The target is a bacterial CBS domain-containing protein.

Target sequence: MPPPPRGIAEGRRKEEDMTRAPDRVRELMTVGVVTASPEETVAAALQRMIDHDIGAVVVAEGETPVGVFTERDVTRRVLTDPDLLSRRVGEVMSSPVVTTEPDAEIVTVFETMTARKIRRLPVVEGGRLVGILTERDLLRWVDAVAKE

Starting binder sequence: MLKEIKEVVKEVKEIVKESGDPDAVKLLKALEKFVDRIVKKDETGEDSKDVKYILLMIQFTILIALLSQ

Modelled complex:
Amino acid sequence: MPPPPRGIAEGRRKEEDMTRAPDRVRELMTVGVVTASPEETVAAALQRMIDHDIGAVVVAEGETPVGVFTERDVTRRVLTDPDLLSRRVGEVMSSPVVTTEPDAEIVTVFETMTARKIRRLPVVEGGRLVGILTERDLLRWVDAVAKE
Amino acid sequence: MLKEIKEVVKEVKEIVKESGDPDAVKLLKALEKFVDRIVKKDETGEDSKDVKYILLMIQFTILIALLSQ
């Protein structure tokens, strides 16, 4: 089994090596969010995750997020659903989508993720998808807090 | 309060060991460093913001360990 290739090396702490860890979502979030439409197949969404070396895509109608689709959604179903790869992403995605906003405090993100039992949180501004917070982003924040 | 936090961190360590999740392991290491630093700093008093951060880190580490992703 190959190691998970999701890790970008965490050697890029230089921008966060200032007086304190960031406070707001916009300062930590990943921009350039990879998306899929709800009408795409699970196979196509998985291929997109493979091509971009990521474990999740935001499911969107245009710029509006409607769900999140993850590798976990696949692993929970693959042994019991022989038609999984041909299903539409909208049938298997996590919905309704839980989101945050760029001006939200990062500590509220931890509270939301824990309460809703999720590891990824799309970021929405003015009804439009502008970013995503992942567990990797939050790990960077935790490391920054630990260094202060 | 910090003594109770150290006992909870020991329990989190066992949960992380059972999960084998490499992100949970990294989170645990960061949490342990932060707690150690706060314990050394807190010879004169506790900062409530530090305690809140520790509790949030504990909760998130458990989440990552238990949600296999």

All structures and outcomes below were computed by a prediction model rather than measured, and real binding may differ.

## Round 1

The binder substitution p.Asp23Asn ranked better than the starting design and became the current lead. Asp23, in the binder's second helix, had placed a negative charge close to the target's Glu135. Asparagine has a similar shape but is neutral and can donate a hydrogen bond, which it did to Glu135. Trading repulsion for attraction probably explained the gain.

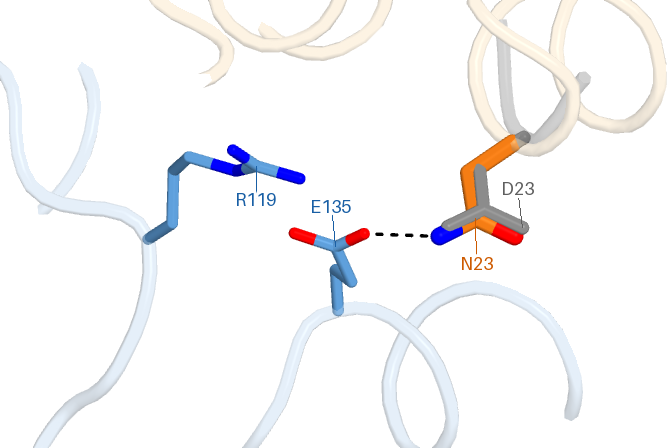
The site of p.Asp23Asn near target Arg119 and Glu135, with the old side chain gray, the new one orange and target residues blue. Throughout, dashed lines are the polar contacts of just the one model drawn; only those that persist from model to model count as bonds in the text.

## Round 2

Together, p.Asp21Glu and p.Tyr53Arg ranked worse than the current lead. Binder loop residue 21 lost its marginal contact with the target's Arg119. In the third helix, Arg53 kept the tyrosine's contacts with target Trp141 and Val145 and formed a salt bridge with Glu148, but lost Val107. This largely nonpolar patch may have preferred a ring, although either substitution could have been responsible.

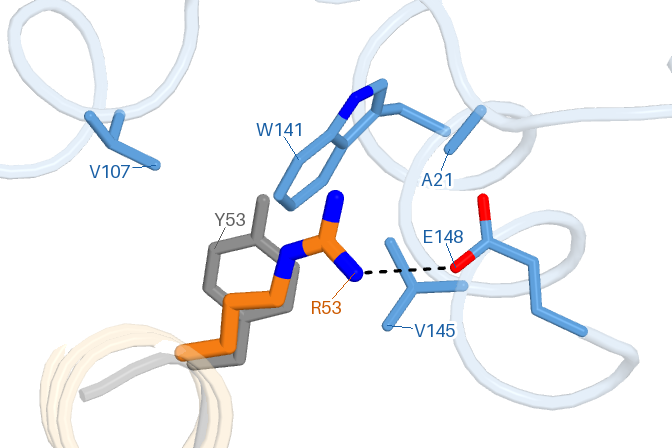
The site of p.Tyr53Arg, with target Val107, Trp141, Val145 and Glu148.

## Round 3

The calculation disfavored p.Leu67Arg. Near the binder's C-terminus, Leu67 had rested against the target's Lys117. Arginine formed a salt bridge with target Glu135 but also approached the positively charged Arg119, and binder Asn23 lost its hydrogen bond to Glu135. These costs plausibly outweighed the new ion pair.

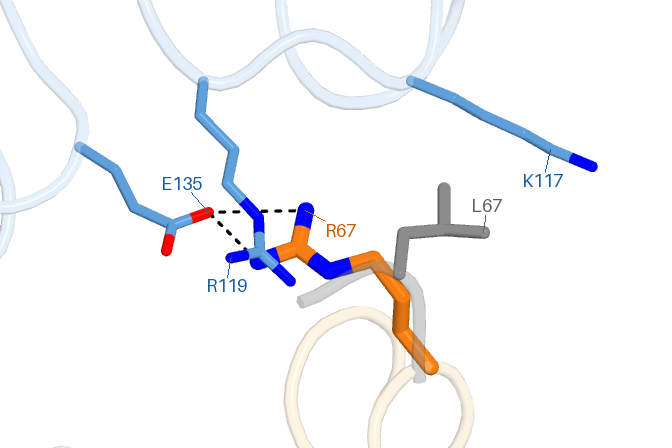
The site of p.Leu67Arg, with target Lys117, Arg119 and Glu135.

## Round 4

With p.Leu63Tyr, the design ranked far worse. Leu63, in the binder's third helix, had lain against target Met113 and Lys117. The tyrosine variant could not be placed reliably on the target, so its contacts offered no explanation.

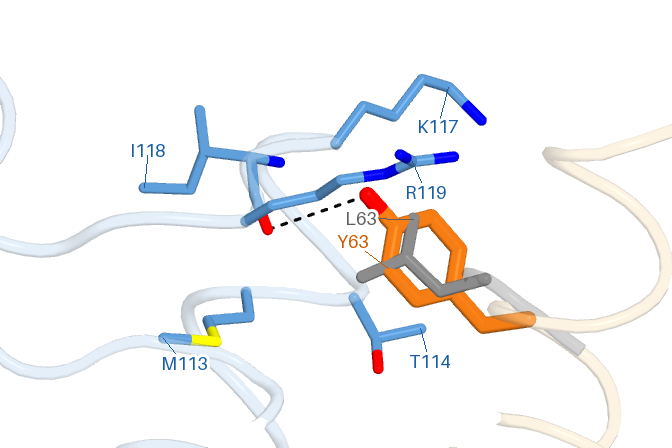
The site of p.Leu63Tyr, with target Met113, Thr114, Lys117, Ile118 and Arg119.

## Round 5

The substitution p.Leu56Pro was computed to be favorable and was carried forward. In the binder's third helix, leucine had contacted target Val107 and Phe110, whereas proline met Val107 and Glu111. Binder Met57 now reached Phe110, and salt bridges formed from binder Lys52 to target Glu105 and from binder Arg37 to target Glu148. Proline usually strains a helix, but here its compact ring may have let the neighbors settle more effectively.

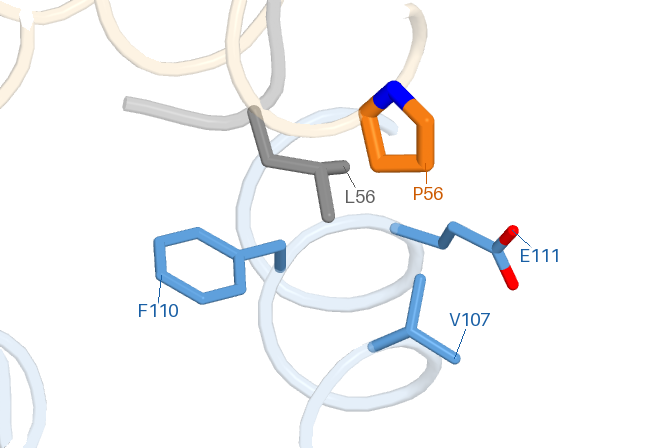
The site of p.Leu56Pro, with target Val107, Phe110 and Glu111.

## Round 6

The combination of p.Asn23Asp, p.Phe34His and p.Leu63Gln was inferior by the score. Binder Asp23 again set a like charge beside target Glu135. His34, in the second helix, kept target Val145 but lost the phenylalanine's contact with Trp141. Gln63 stayed against target Thr114 and added a hydrogen bond to the Met113 backbone. Round 1 made the aspartate a likely contributor, though the three effects were not separated.

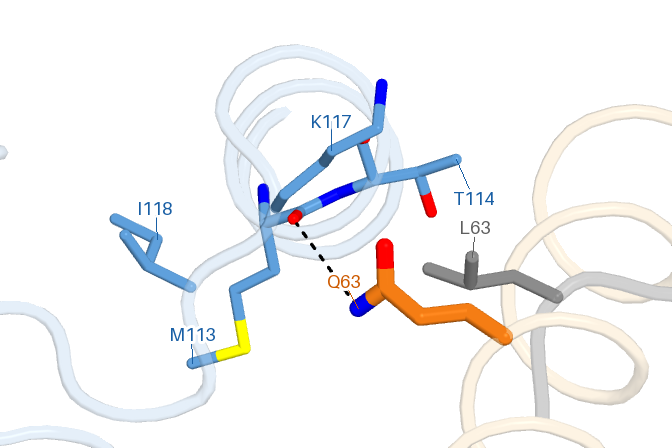
The site of p.Leu63Gln, with target Met113, Thr114, Lys117 and Ile118.

## Round 7

Introducing p.Lys33Arg left the ranking essentially unchanged, and the current lead stayed. Lys33, in the binder's second helix, had only grazed target Ala146. Arginine lay against it more fully while preserving the charge, but the extra contact apparently mattered little.

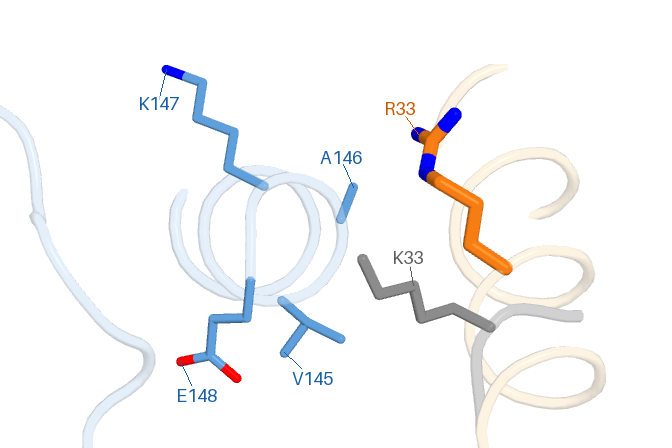
The site of p.Lys33Arg, with target residues Val145 through Glu148.

## Round 8

A design carrying p.Lys52Arg and p.Ile64Ala, both in the third helix, was expected to be a weaker binder. Arg52 preserved the salt bridge to target Glu105, and Ala64, like isoleucine, hardly reached target Glu135. Binder Asn23 lost its hydrogen bond to Glu135, but the substituted residues' own contacts did not explain the decline.

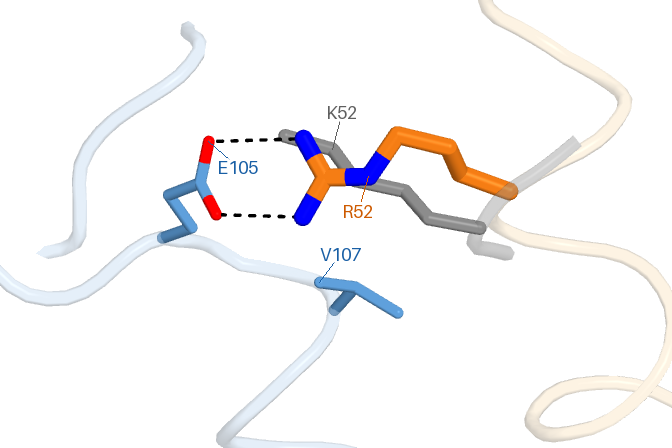
The site of p.Lys52Arg, with target Glu105 and Val107.

## Round 9

The set p.Lys26Tyr, p.Lys33Arg and p.Leu63Glu ranked about level with the current lead and was not kept. In the binder's second helix, Tyr26 retained the lysine's contact with target Leu139 and added a hydrogen bond to Asp143, while Arg33 only skimmed Ala146. Binder Glu63 exchanged contact with target Thr114 for a salt bridge to Lys117. The new polar interactions brought no net benefit, perhaps because they had to compete with water.

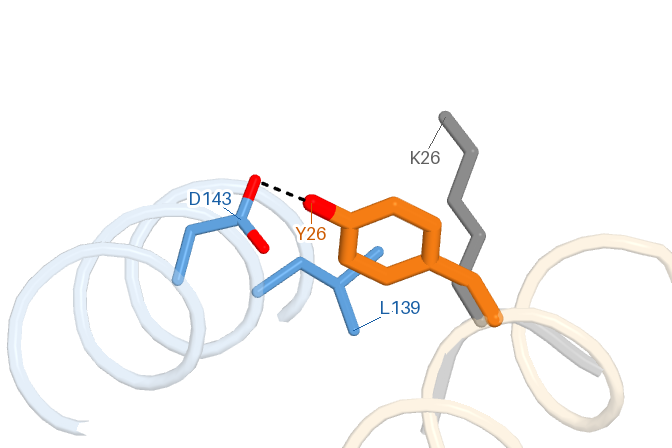
The site of p.Lys26Tyr, with the old binder laid onto the new pose beside target Leu139 and Asp143.

## Round 10

The calculation was indifferent to p.Ile64Met, so the binder kept isoleucine. The longer, flexible methionine made fuller contact with target Glu135, while binder Asn23 lost its hydrogen bond to that residue. The two changes may have offset each other.

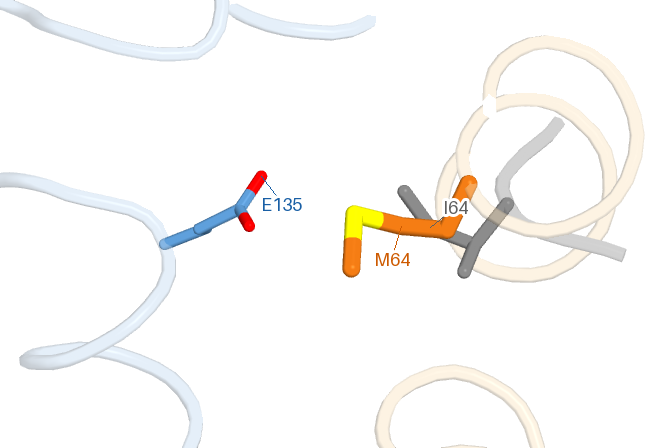
The site of p.Ile64Met, with target Glu135.

## Round 11

On its own, p.Lys52Arg was computed to be neutral and was not retained. Either positive side chain on the binder formed the salt bridge with target Glu105. This pointed to p.Ile64Ala as the likelier cause of the decline in round 8, perhaps because alanine gave the binder's own core less support.

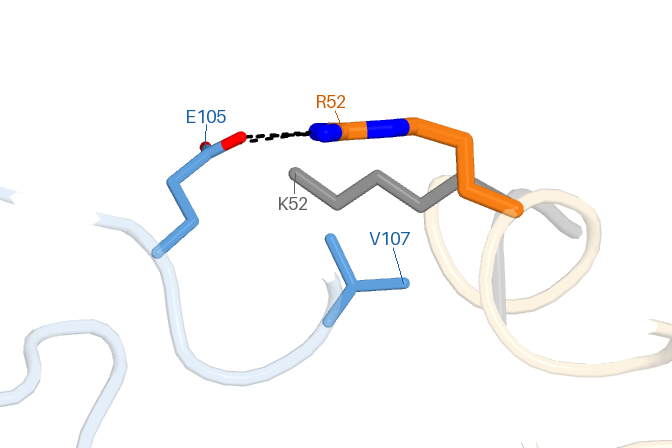
The site of p.Lys52Arg, with target Glu105 and Val107.

## Round 12

With p.Lys33Asn, the design ranked about the same, and lysine stayed. Both binder side chains made only glancing contact with target Ala146. Since neither arginine nor a shorter, neutral residue had shifted the ranking, position 33 appeared tolerant.

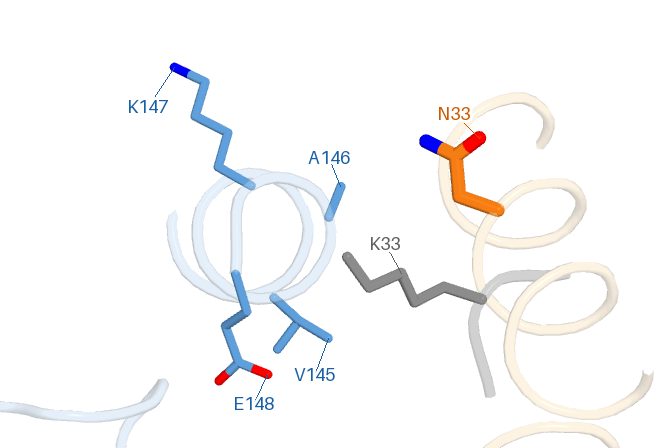
The site of p.Lys33Asn, with target residues Val145 through Glu148.

## Round 13

The calculation favored p.Leu27Val, which joined the current lead. In the binder's second helix, leucine had contacted target Leu139, whereas valine met Val142, and binder Ala30 gained contact with Val145. The smaller side chain may have let this helix fit the nonpolar surface more closely. The gain came despite lost contacts, including the hydrogen bond from binder Asn23 to target Glu135.

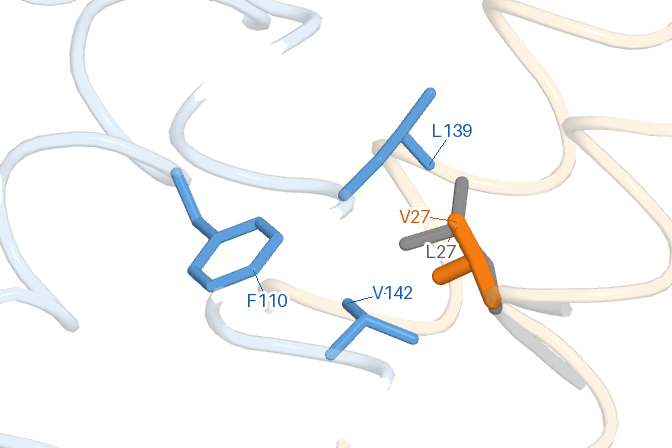
The site of p.Leu27Val, with target Phe110, Leu139 and Val142.

## Round 14

The substitution p.Ile64Leu was superior by the score and was kept. Both binder side chains only brushed target Glu135, so the contacts did not explain the result. Leucine branches farther from the backbone and generally suits helices better, which may have helped the binder's fold.

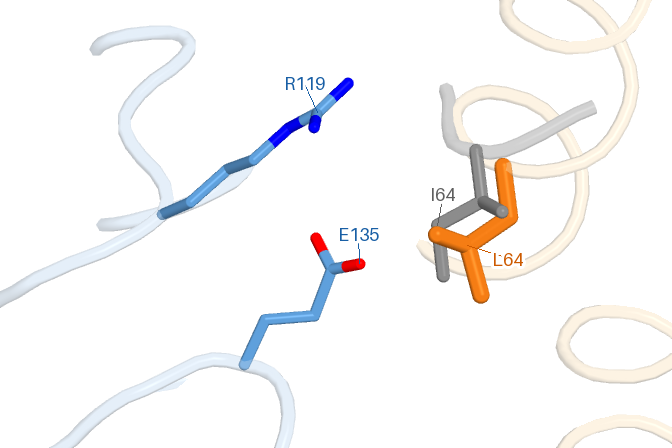
The site of p.Ile64Leu, with target Arg119 and Glu135.

## Round 15

With p.Leu63Phe and p.Leu67Asn, the design was expected to be a stronger binder, and both were carried forward. Binder Leu63 had by now only grazed target Met113 and Thr114, whereas phenylalanine lay against Thr114, Lys117 and Arg119, whose long side chains can cradle a ring. At binder position 67, slight contact with Arg119 became a backbone hydrogen bond, and Asn23 regained its bond to target Glu135.

Neither substitution could be credited alone. Still, the contrast with round 4 suggested that a ring was not itself the problem at position 63. Tyrosine's hydroxyl, or the different surrounding sequence, may have mattered.

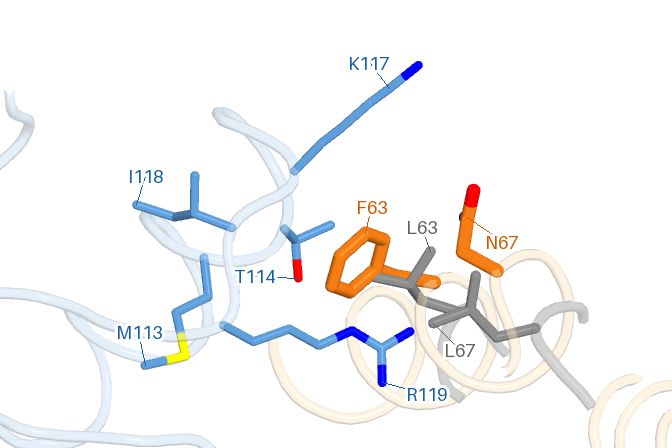
The sites of p.Leu63Phe and p.Leu67Asn, with target Met113, Thr114, Lys117, Ile118 and Arg119.

## Round 16

Combining p.Phe34Leu, p.Tyr53Phe and p.Gln59Tyr ranked better, and all three entered the current lead. Binder Leu34 kept target Val145 but gave up Trp141, which binder Met57 now reached. Phe53 retained the tyrosine's contacts with target Val107, Phe110 and Trp141, while binder position 59 remained barely within reach of Thr114. Removing a hydroxyl from a nonpolar patch may have helped, but no substitution was isolated.

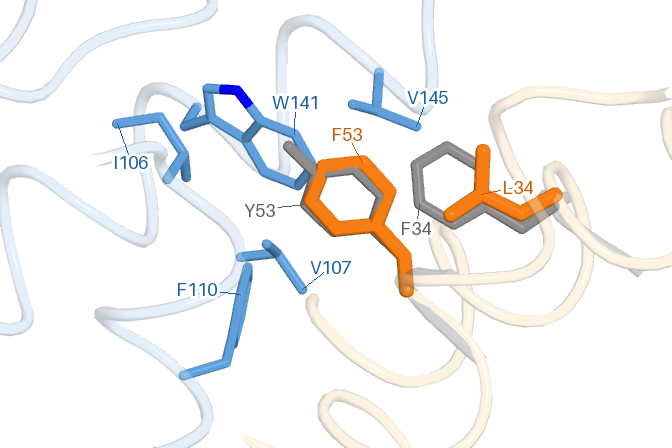
The sites of p.Tyr53Phe and p.Phe34Leu, with target Ile106, Val107, Phe110, Trp141 and Val145.

## Round 17

The substitution p.Met57His was computed to be strongly unfavorable and was discarded. Methionine, in the binder's third helix, had lain against target Phe110 and Trp141. Histidine kept Trp141 and reached Val142 and Val145 but lost Phe110, and binder Asn23 and Lys33 lost hydrogen bonds to the target. A rigid, polar ring probably suited this hydrophobic site poorly.

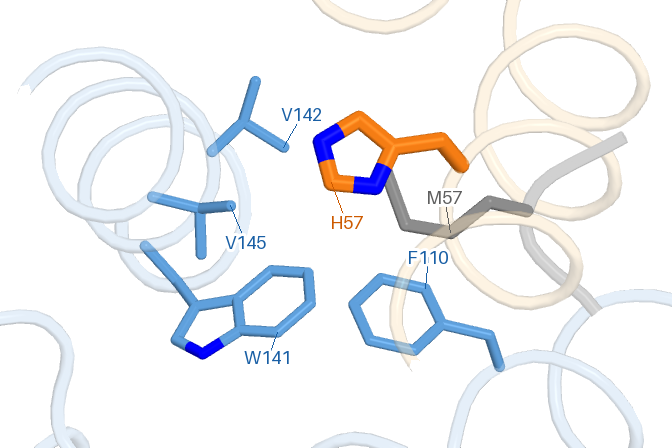
The site of p.Met57His, with target Phe110, Trp141, Val142 and Val145.

## The final design

The design from round 16 was the best overall. It ranked far better than the start, and its interface was predicted with confidence.

Final binder sequence: MLKEIKEVVKEVKEIVKESGDPNAVKVLKALEKLVDRIVKKDETGEDSKDVKFILPMIYFTIFLALNSQ

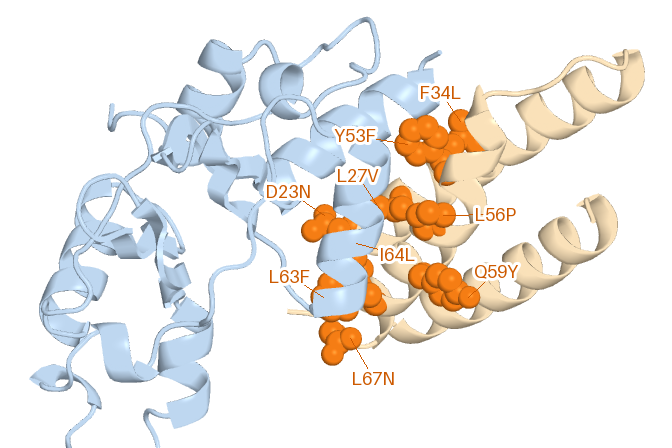
The final complex, with the target pale blue, the binder pale orange and side chains that differ from the start as orange spheres.

## What the predictions favored

The predictions favored a nonpolar center, with binder Phe53, Pro56, Met57 and Phe60 covering the target surface around Val107, Phe110, Met113, Leu138 and Trp141. Beside it, binder Val27, Ala30 and Leu34 covered target Val142 and Val145. Smaller side chains outranked leucine at positions 27 and 56, while leucine was preferred at 64. Binder Phe63, introduced together with Asn67, extended the interface to target Thr114, Lys117 and Arg119.

At the rim, the predictions favored a neutral hydrogen-bond donor at binder position 23, facing target Glu135. Positive binder residues at 37 and 52 paired with target Glu148 and Glu105, and position 33 accepted each polar residue tried.

The calculations argued against aspartate at binder position 23, arginine at 67 and probably alanine at 64, and most strongly against histidine at 57 and tyrosine at 63. Added salt bridges did not reliably help, so the predictions favored a close nonpolar fit with no like charges facing each other.